Nanobody replacements against a SigE family sigma factor

The target is a SigE family RNA polymerase sigma factor from Actinomycetes: MRPTTDFEEFAVARTPQLFRTAWLLTGDRHQAEDLVQETLARMFRAWKGIDRVENPGAYAQTVLARTFITQRRRRSSTERPTAELPEQASGEVDQALRVSLQAALAELSPLDRAVLVLRFFEDRSVEQVARDLGKSSGAIRNRTSRALTKLRDVLGADAFHLSLS

The starting binder is a nanobody (VHH): EVQLVESGGGLVQPGRSLTLSCAASGFISSIALYGWYRQAPGKQRELVAAILGSGTEYADSVKGRFTISRDNAKNSIYLQMNSLRPEDTALYYCAIFQFPTDPNGLDLAKDYWGQGTQVTVSS

In silico complex, binder last:
């Protein structure tokens, strides 16, 4: 068994970013916490073989996205945005933008939402997201285009460009 | 501030069982790793068992004999130790590792350790 110290160091380093991703996907603090906890539990169970993984942090984000997609495929459209947000050191305009962004992301299907978050908030290429989600590059490209159009329609041009910068 | 108090240690004969308990006081975030560690005299502290959400892991030397569990309502974790052997003799520690969730670094990782409870397995 690998020492838990290595896993603990990994979790300390990565949980804040995992939580950000989870919040963008779920829009609810408790759902985001549950998603991160499940992601870390899966990483923990897989930890003995983690030396074979080139980038464990990137892998954890993939696990988080896949877990989200799977869980939401079993739910009909029951998700609702909440007013509760992770605490941020950013200004009032940035806070309002983050709330508007999450509300707009909630208009997308879970798969499209995960694609956009991985592409633009985790800076993954179309090819990387295609591998990570088990889809063709063409499918990811088409979903990205459609999802960006819808996100822009919901947010408006200025907020859209600020959110993706 | 989280405080951890272990109990349930003692002197037992080989082949017998013990249950260790660890009571936590204070707030523990939902994203935390709970563990039992042990340290024999002159040796380094080693992981015995750990639980994070639905995931559990055990040291190879105790797998199949020990079981970690958690009771969220009582804010407690347990270690059921069956088929005890003399080499299980050690001071057993409970630990909780909380992970930060703030992307801006405003919260910190926090590690909490108990004082330990002695388990001695001998004829």
């Amino acid at each position: 068994m690998r020492p838990t110290t290595d896993f603990e160091e990994f979790a300390v380093a990565r949980t804040p970013q995992l939580f950000r991703t989870a919040w963008l996907l779920t829009g609810d603090r408790h759902q985001a916490e549950d998603l991160v906890q499940e992601t870390l539990a899966r990483m923990f169970r897989a930890w003995k073989g983690i030396d074979r993984v080139e980038n464990p942090g990137a892998y954890a984000q993939t696990v988080l996205a896949r877990t989200f997609i799977t869980q939401r495929r079993r739910r009909s459209s029951t998700e609702r945005p909440t007013a509760e947000l992770p605490e941020q050191a950013s200004g009032e305009v940035d806070q309002a933008l983050r709330v508007s962004l999450q509300a707009a992301l909630a208009e997308l299907s879970p798969l499209d939402r995960a694609v956009l978050v991985l592409r633009f908030f985790e800076d993954r290429s179309v090819e990387q997201v295609a591998r990570d989600l088990g889809k063709s590059s063409g499918a990811i490209r088409n979903r990205t285009s459609r999802a960006l159009t819808k996100l822009r329609d919901v947010l408006g041009a200025d907020a859209f460009h600020l959110s993706l910068s | 501030e989280v405080q951890l108090v272990e109990s349930g240690g003692g002197l037992v004969q080989p082949g017998r069982s013990l249950t260790l308990s660890c009571a936590a006081s204070g707030f523990i975030s939902s994203i935390a790793l709970y563990g039992w560690y042990r340290q024999a005299p002159g040796k380094q502290r080693e992981l015995v068992a750990a639980i994070l959400g639905s995931g559990t892991e055990y040291a190879d030397s105790v797998k199949g004999r020990f079981t970690i569990s958690r009771d969220n309502a009582k804010n407690s974790i347990y270690l059921q130790m069956n088929s005890l052997r003399p080499e299980d003799t050690a001071l057993y520690y409970c630990a909780i590792f909380q992970f930060p969730t703030d992307p801006n670094g405003l919260d910190l990782a926090k590690d909490y350790w108990g004082q330990g409870t002695q388990v001695t397995v001998s004829s």

The site is mostly helical. One stretch of the target supplies Thr4, Phe7, Glu8, Ala11, Val12 and Thr15, and another supplies Glu33, Val36, Gln37, Leu40, Ala41, Phe44 and Arg45. Numbering is sequential along each chain, not by an antibody scheme.

All structures and binding outcomes here are computed, not measured. Each design is made from and compared with the template, the best binder so far.

1. Q: Binder Leu33 in CDR1 rests against target Glu8 and Phe44, and binder Phe99 in CDR3 against target Glu8, Ala11, Val12 and Thr15. Is L33H/F99W harmful or helpful to the complex? A: Very harmful, by prediction, so the template stays. The model finds no reliable binding position, and this pair alone cannot tell us which replacement is responsible.

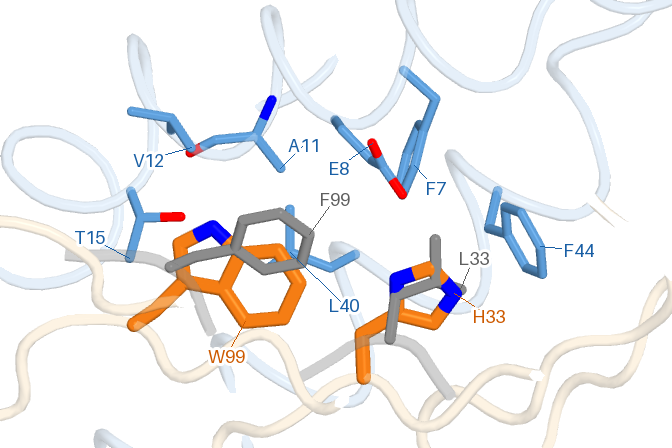
L33H/F99W near target Glu8, Val12 and Phe44, with old side chains gray, new ones orange and target residues blue. Dashes in these pictures mark polar contacts in a single prediction; a bond that most other predictions lack is treated as absent in the text.

2. Q: Binder Phe99 lies along the target helix from Glu8 to Thr15. Which direction does affinity move with F99W alone? A: Predicted affinity moves sharply downward, and the replacement is dropped. No dependable complex emerges. Tryptophan is still aromatic, but its larger double ring may not fit here.

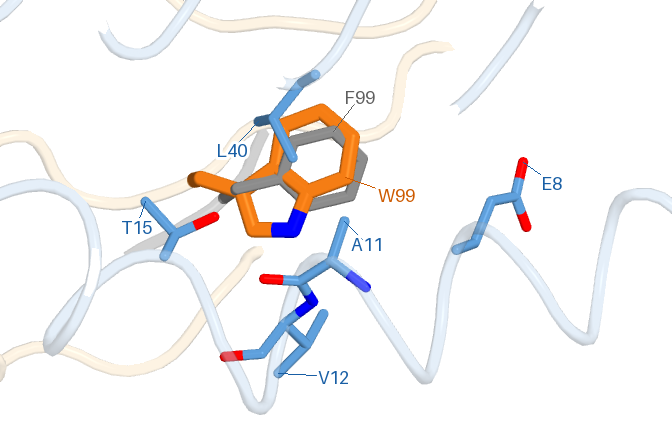
F99W beside target Glu8, Ala11, Val12 and Thr15.

3. Q: Binder Ile31 in CDR1 touches target Val36. Would I31H strengthen the grip? A: No, the modelled grip weakens greatly, so Ile31 stays. The binder cannot be placed with confidence. A polar ring is probably a poor substitute for a hydrocarbon side chain against valine.

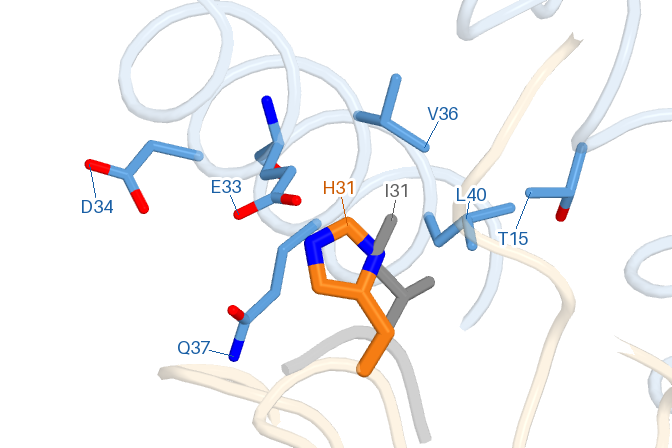
I31H near target Glu33, Val36 and Gln37.

4. Q: Binder Gly53 in CDR2 only grazes target Gln37. How would G53V change the interaction? A: It is predicted to weaken it severely and is discarded. There is no trustworthy complex to inspect, but the loop may lack room for valine or need a backbone shape that favors glycine.

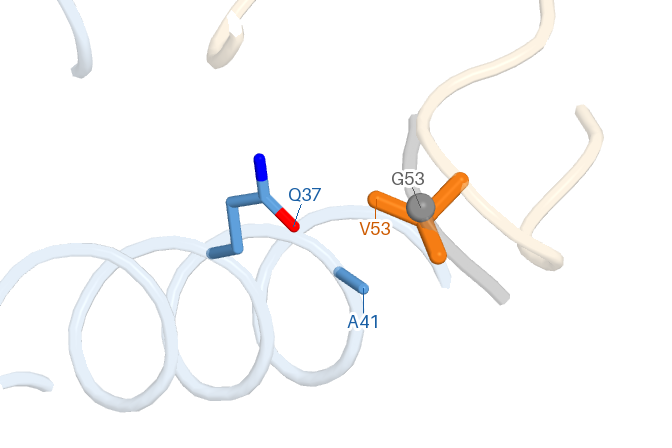
G53V beside target Gln37 and Ala41.

5. Q: Binder Ile31 meets target Val36, and binder Phe97 in CDR3 leans on target Glu8. Would I31D/F97T tighten or loosen the grip? A: Loosen it greatly, the model predicts, and neither is kept. The binder's placement is uncertain. A charge against target Val36 is plausibly costly, though the two effects are not separated.

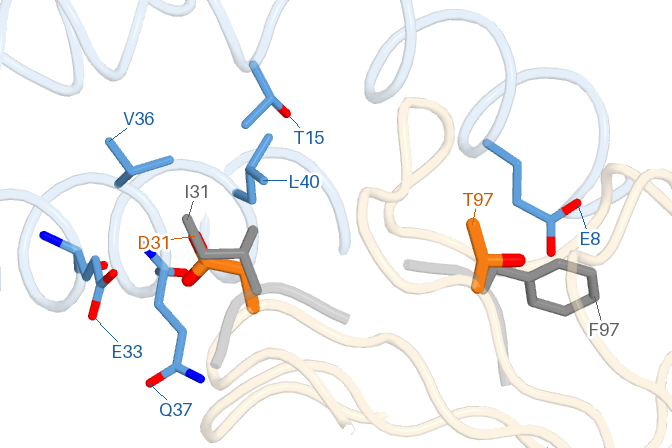
I31D/F97T overlaid on the template's pose, near target Glu8 and Val36.

6. Q: Suppose someone swapped in F99K, replacing the binder ring that covers target Glu8, Ala11, Val12 and Thr15. Would that be an upgrade? A: No, a large predicted downgrade, so Phe99 stays. No convincing arrangement is found. Lysine could in principle pair with target Glu8, but it probably cannot replace a flat, nonpolar face.

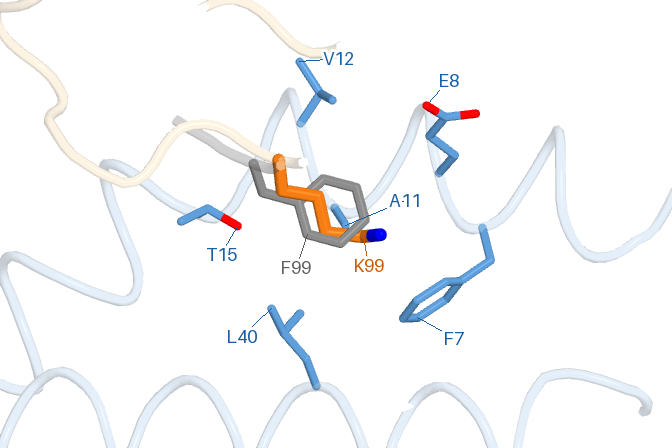
F99K beside target Glu8, Ala11 and Val12.

7. Q: Binder Ser54 in CDR2 hydrogen-bonds to target Arg45, and binder Pro103 in CDR3 sits against target Arg20. Is S54K/P103E harmful or helpful? A: Helpful in the prediction, and this becomes the template. Lys54 only brushes target Glu38, Ala41 and Arg45, Glu103 skims target Arg20, and binder Tyr37 loses its hydrogen bond to target Glu8. These contacts do not explain the gain, although longer-range charge attraction might contribute.

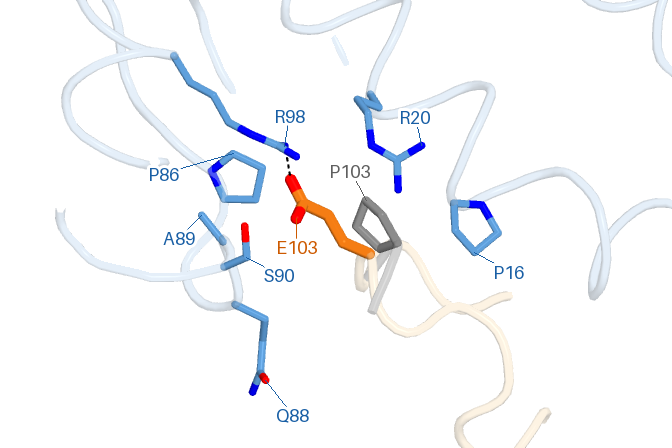
P103E with target Pro16, Arg20 and Arg98.

8. Q: Binder Gly55 in CDR2 lightly touches target Ala41, Phe44 and Arg45, while binder Pro100 in CDR3 now rests on target Val12. Which way does affinity move with G55V/P100L? A: Downward, as computed, so the template stands. Val55 packs against target Ala41 and Arg45, and Leu100 against target Phe19 and Glu33. However, the binder shifts and its Thr101 leaves target Phe19, so the new packing may come at the expense of the overall fit.

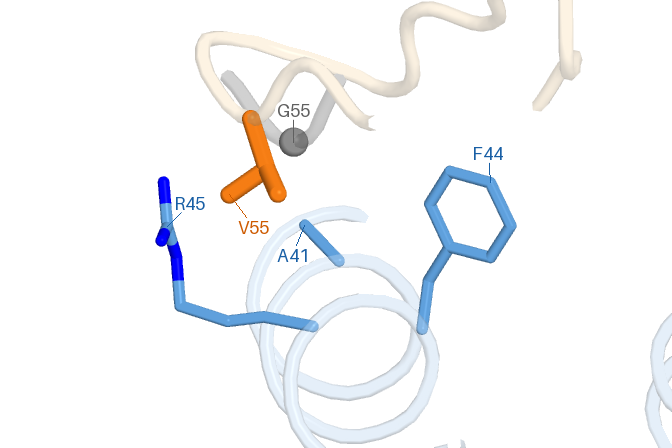
G55V beside target Ala41, Phe44 and Arg45.

9. Q: Binder Asp111 in CDR3 has no consistent contact with the target. Would D111R strengthen the grip? A: Yes, it strengthens predicted binding and joins the template. Arg111 forms a salt bridge with target Glu8. Binder Phe97 also gains target Val12, while binder Phe99 loses target Thr15. The likely benefit is a long, positive side chain reaching an acid that aspartate could only repel.

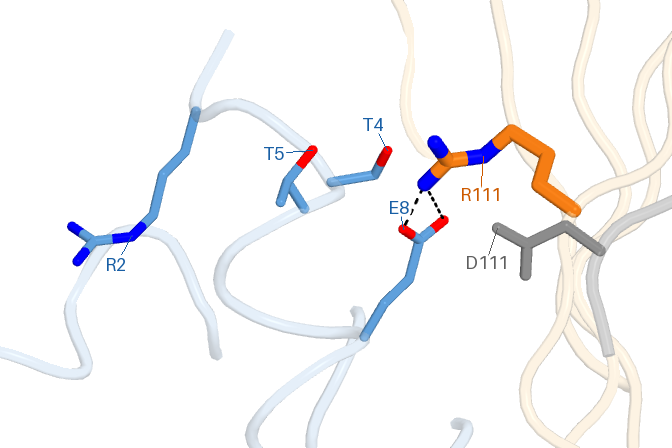
D111R near target Thr4, Thr5 and Glu8.

10. Q: Binder Ser30 in CDR1 hydrogen-bonds to target Glu33. How would S30D change the interaction? A: It is expected to weaken it greatly, so Ser30 stays. Asp30 puts a negative charge beside target Glu33. Trading a hydrogen bond for repulsion apparently outweighs two gains: a hydrogen bond from binder Thr101 to target Arg29, and contact between binder Glu103 and target Pro16.

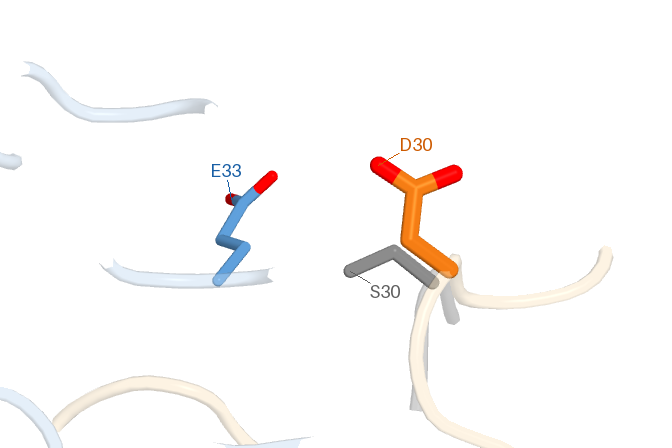
S30D beside target Glu33.

11. Q: In the current template, binder Glu103 lies against target Arg20 and forms a salt bridge with target Arg98. Would the reversal E103P tighten or loosen the grip? A: Neither, by prediction, and the template keeps Glu103. Pro103 just grazes target Pro16, and binder Ile31 picks up target Phe19. The salt bridge seems dispensable, which hints that S54K supplied the gain in design 7.

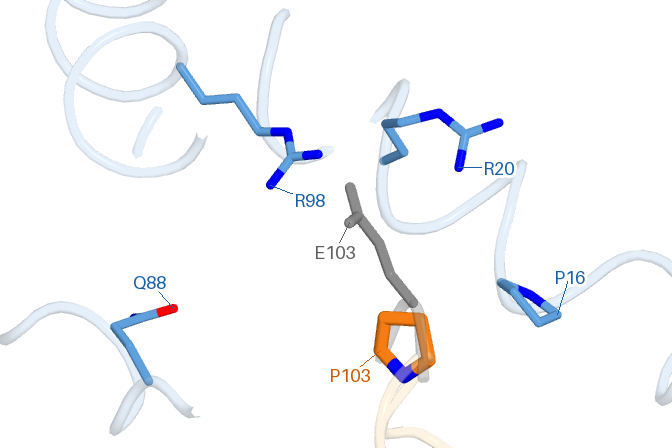
E103P with target Pro16, Arg20 and Arg98.

12. Q: Binder Phe97 now touches target Glu8 and Val12. Suppose someone swapped in F97N. Would that be an upgrade? A: Yes, a predicted upgrade, and it is carried forward. Asn97 stays against target Glu8 and adds a hydrogen bond to it. Binder Phe99 gains target Phe7 and Thr15, and binder Leu52 gains target Gln37. The amide probably suits the acid better than a nonpolar ring does, and may leave Phe99 room to settle.

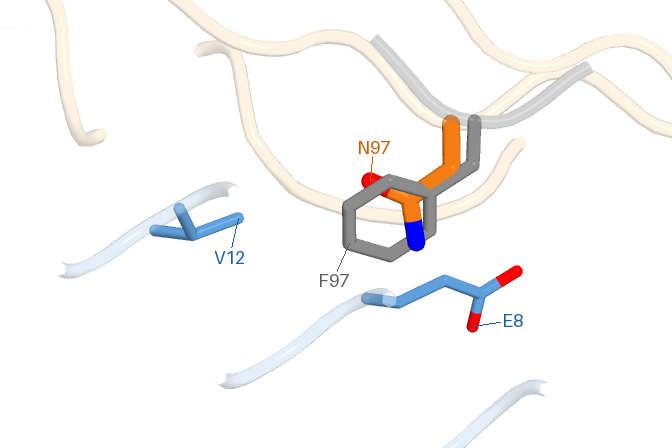
F97N beside target Glu8 and Val12.

13. Q: Binder Gly55 skims target Ala41, Phe44 and Arg45, and binder Phe99 covers target Phe7, Glu8, Ala11, Val12 and Thr15. Is G55W/F99M harmful or helpful? A: Very harmful in the model, so both are dropped. Trp55 meets target Phe44 and Arg45, but Met99 lacks the contacts with target Phe7 and Glu8. Binder Ile31 and Leu52 leave target Gln37 and find other partners. Bulk at 55, loss of the ring at 99, or both could be responsible.

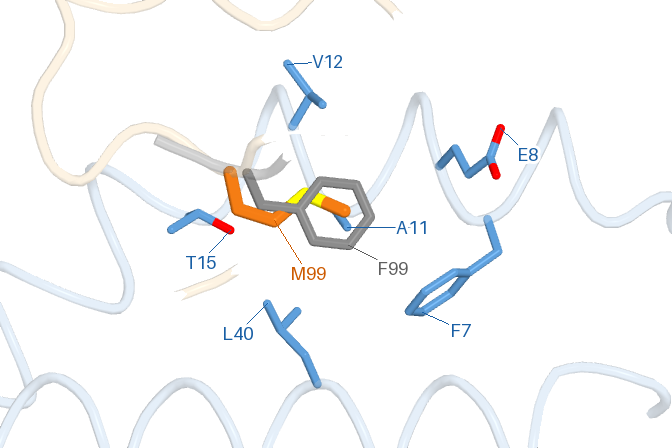
F99M near target Phe7, Glu8, Ala11 and Val12.

14. Q: Binder Leu33 contacts target Glu8 and Phe44. Which direction does affinity move with L33V? A: Predicted affinity moves downward, and Leu33 stays. Val33 scarcely reaches target Phe7 and Glu8, and binder Ile31 loses target Gln37. Valine is still hydrophobic but seems too short to reach target Phe44.

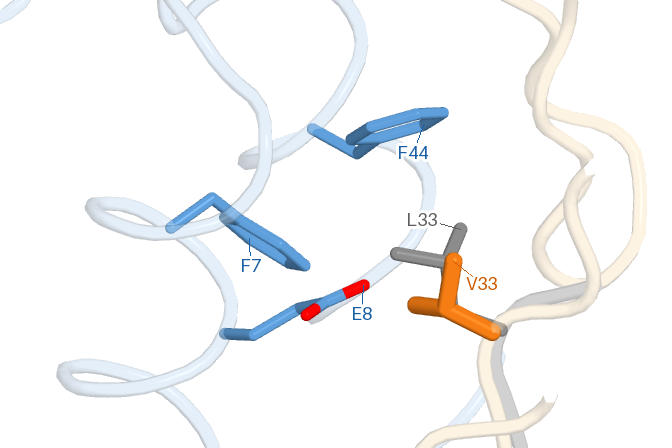
L33V beside target Phe7, Glu8 and Phe44.

15. Q: With the smaller Asn97 nearby in the binder, Phe99 spans target Phe7 to Thr15. Would F99W strengthen the grip on this template? A: No, the computed grip is far weaker, and the template is unchanged. As in design 2, no reliable complex forms, suggesting that the intervening replacements have not made room for tryptophan.

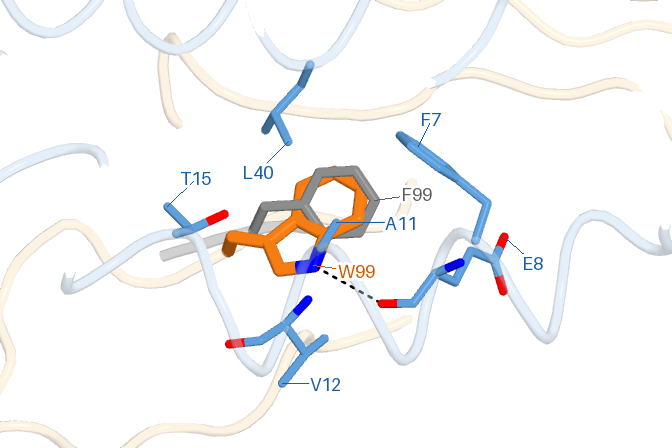
F99W near target Phe7, Ala11, Thr15 and Leu40.

16. Q: Binder Leu33 touches target Glu8 and Phe44, and binder Lys54 now has a backbone hydrogen bond with target Arg45. How would L33V/K54G change the interaction? A: It is predicted to weaken it severely and is discarded. The binding position becomes uncertain. Since L33V alone costs less, K54G probably adds harm, perhaps by removing a charge or making CDR2 more flexible.

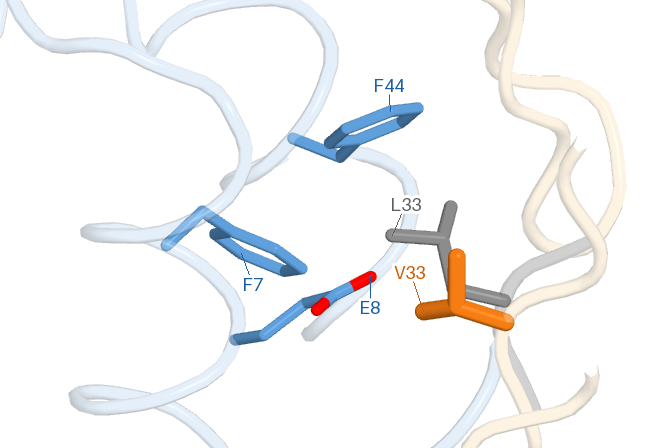
L33V with target Phe7, Glu8 and Phe44.

17. Q: Binder Phe99 lies along target Phe7 to Thr15, while binder Leu106 in CDR3 only brushes target Val12. Would F99H/L106I tighten or loosen the grip? A: Loosen it greatly, as modelled, so neither is kept. No clear pose emerges. The smaller, more polar ring is the likelier cause given other results at 99, but it is not tested alone.

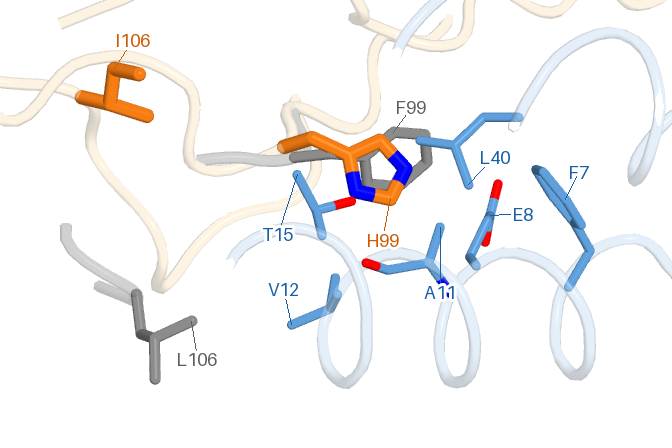
F99H/L106I overlaid on the template's pose, near target Phe7, Val12 and Thr15.

18. Q: Binder Ala59 in CDR2 hardly touches target Met1. Suppose someone swapped in A59V. Would that be an upgrade? A: No, the prediction is more of a wash, and Ala59 stays. Val59 makes no lasting target contact, so this edge position probably contributes little.

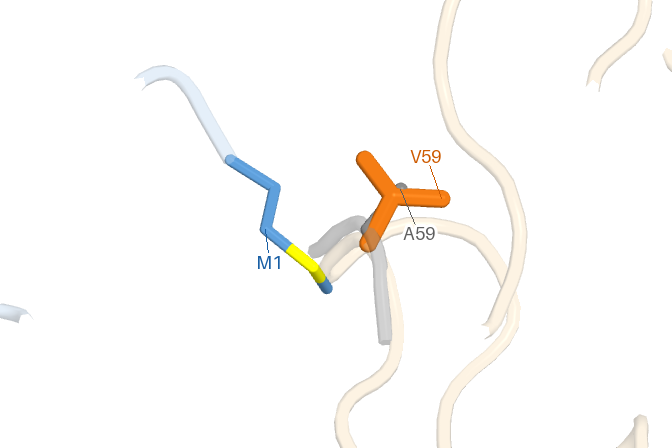
A59V near target Met1.

The best design carries S54K/F97N/P103E/D111R: EVQLVESGGGLVQPGRSLTLSCAASGFISSIALYGWYRQAPGKQRELVAAILGKGTEYADSVKGRFTISRDNAKNSIYLQMNSLRPEDTALYYCAINQFPTDENGLDLAKRYWGQGTQVTVSS

It is predicted to bind far better than the start, with moderate confidence in the modelled interface.

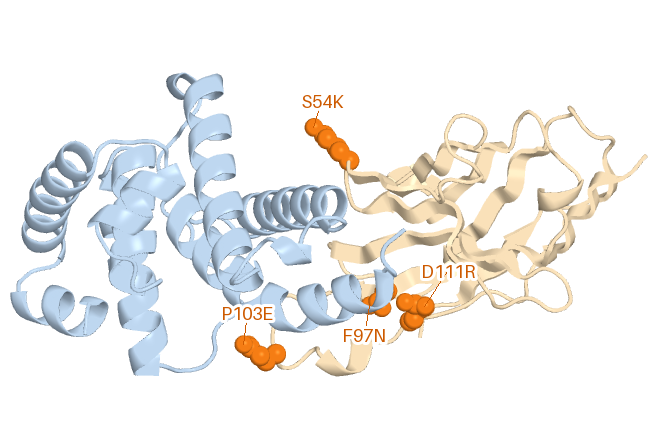
The final complex, with the target pale blue, the binder pale orange and the S54K/F97N/P103E/D111R side chains as orange spheres.

What does this target want from a binder? The predictions favor a closely fitted nonpolar core: binder Phe99 along target Phe7 to Thr15, binder Ile31 on target Val36, and binder Leu33 reaching target Phe44. Binder Leu52 also packs there but is untested. Target acids favor polar partners, with binder Asn97 and Arg111 engaging target Glu8, and binder Ser30 bonding to target Glu33. In CDR2, the predictions favor Gly53, probably Lys54 and, less certainly, Gly55, while CDR3 position 103 accepts glutamate or proline.

They argue against an acid facing target Glu33, polar residues at binder position 31, a shorter side chain at 33, added bulk at 53, and a larger or charged substitute for Phe99.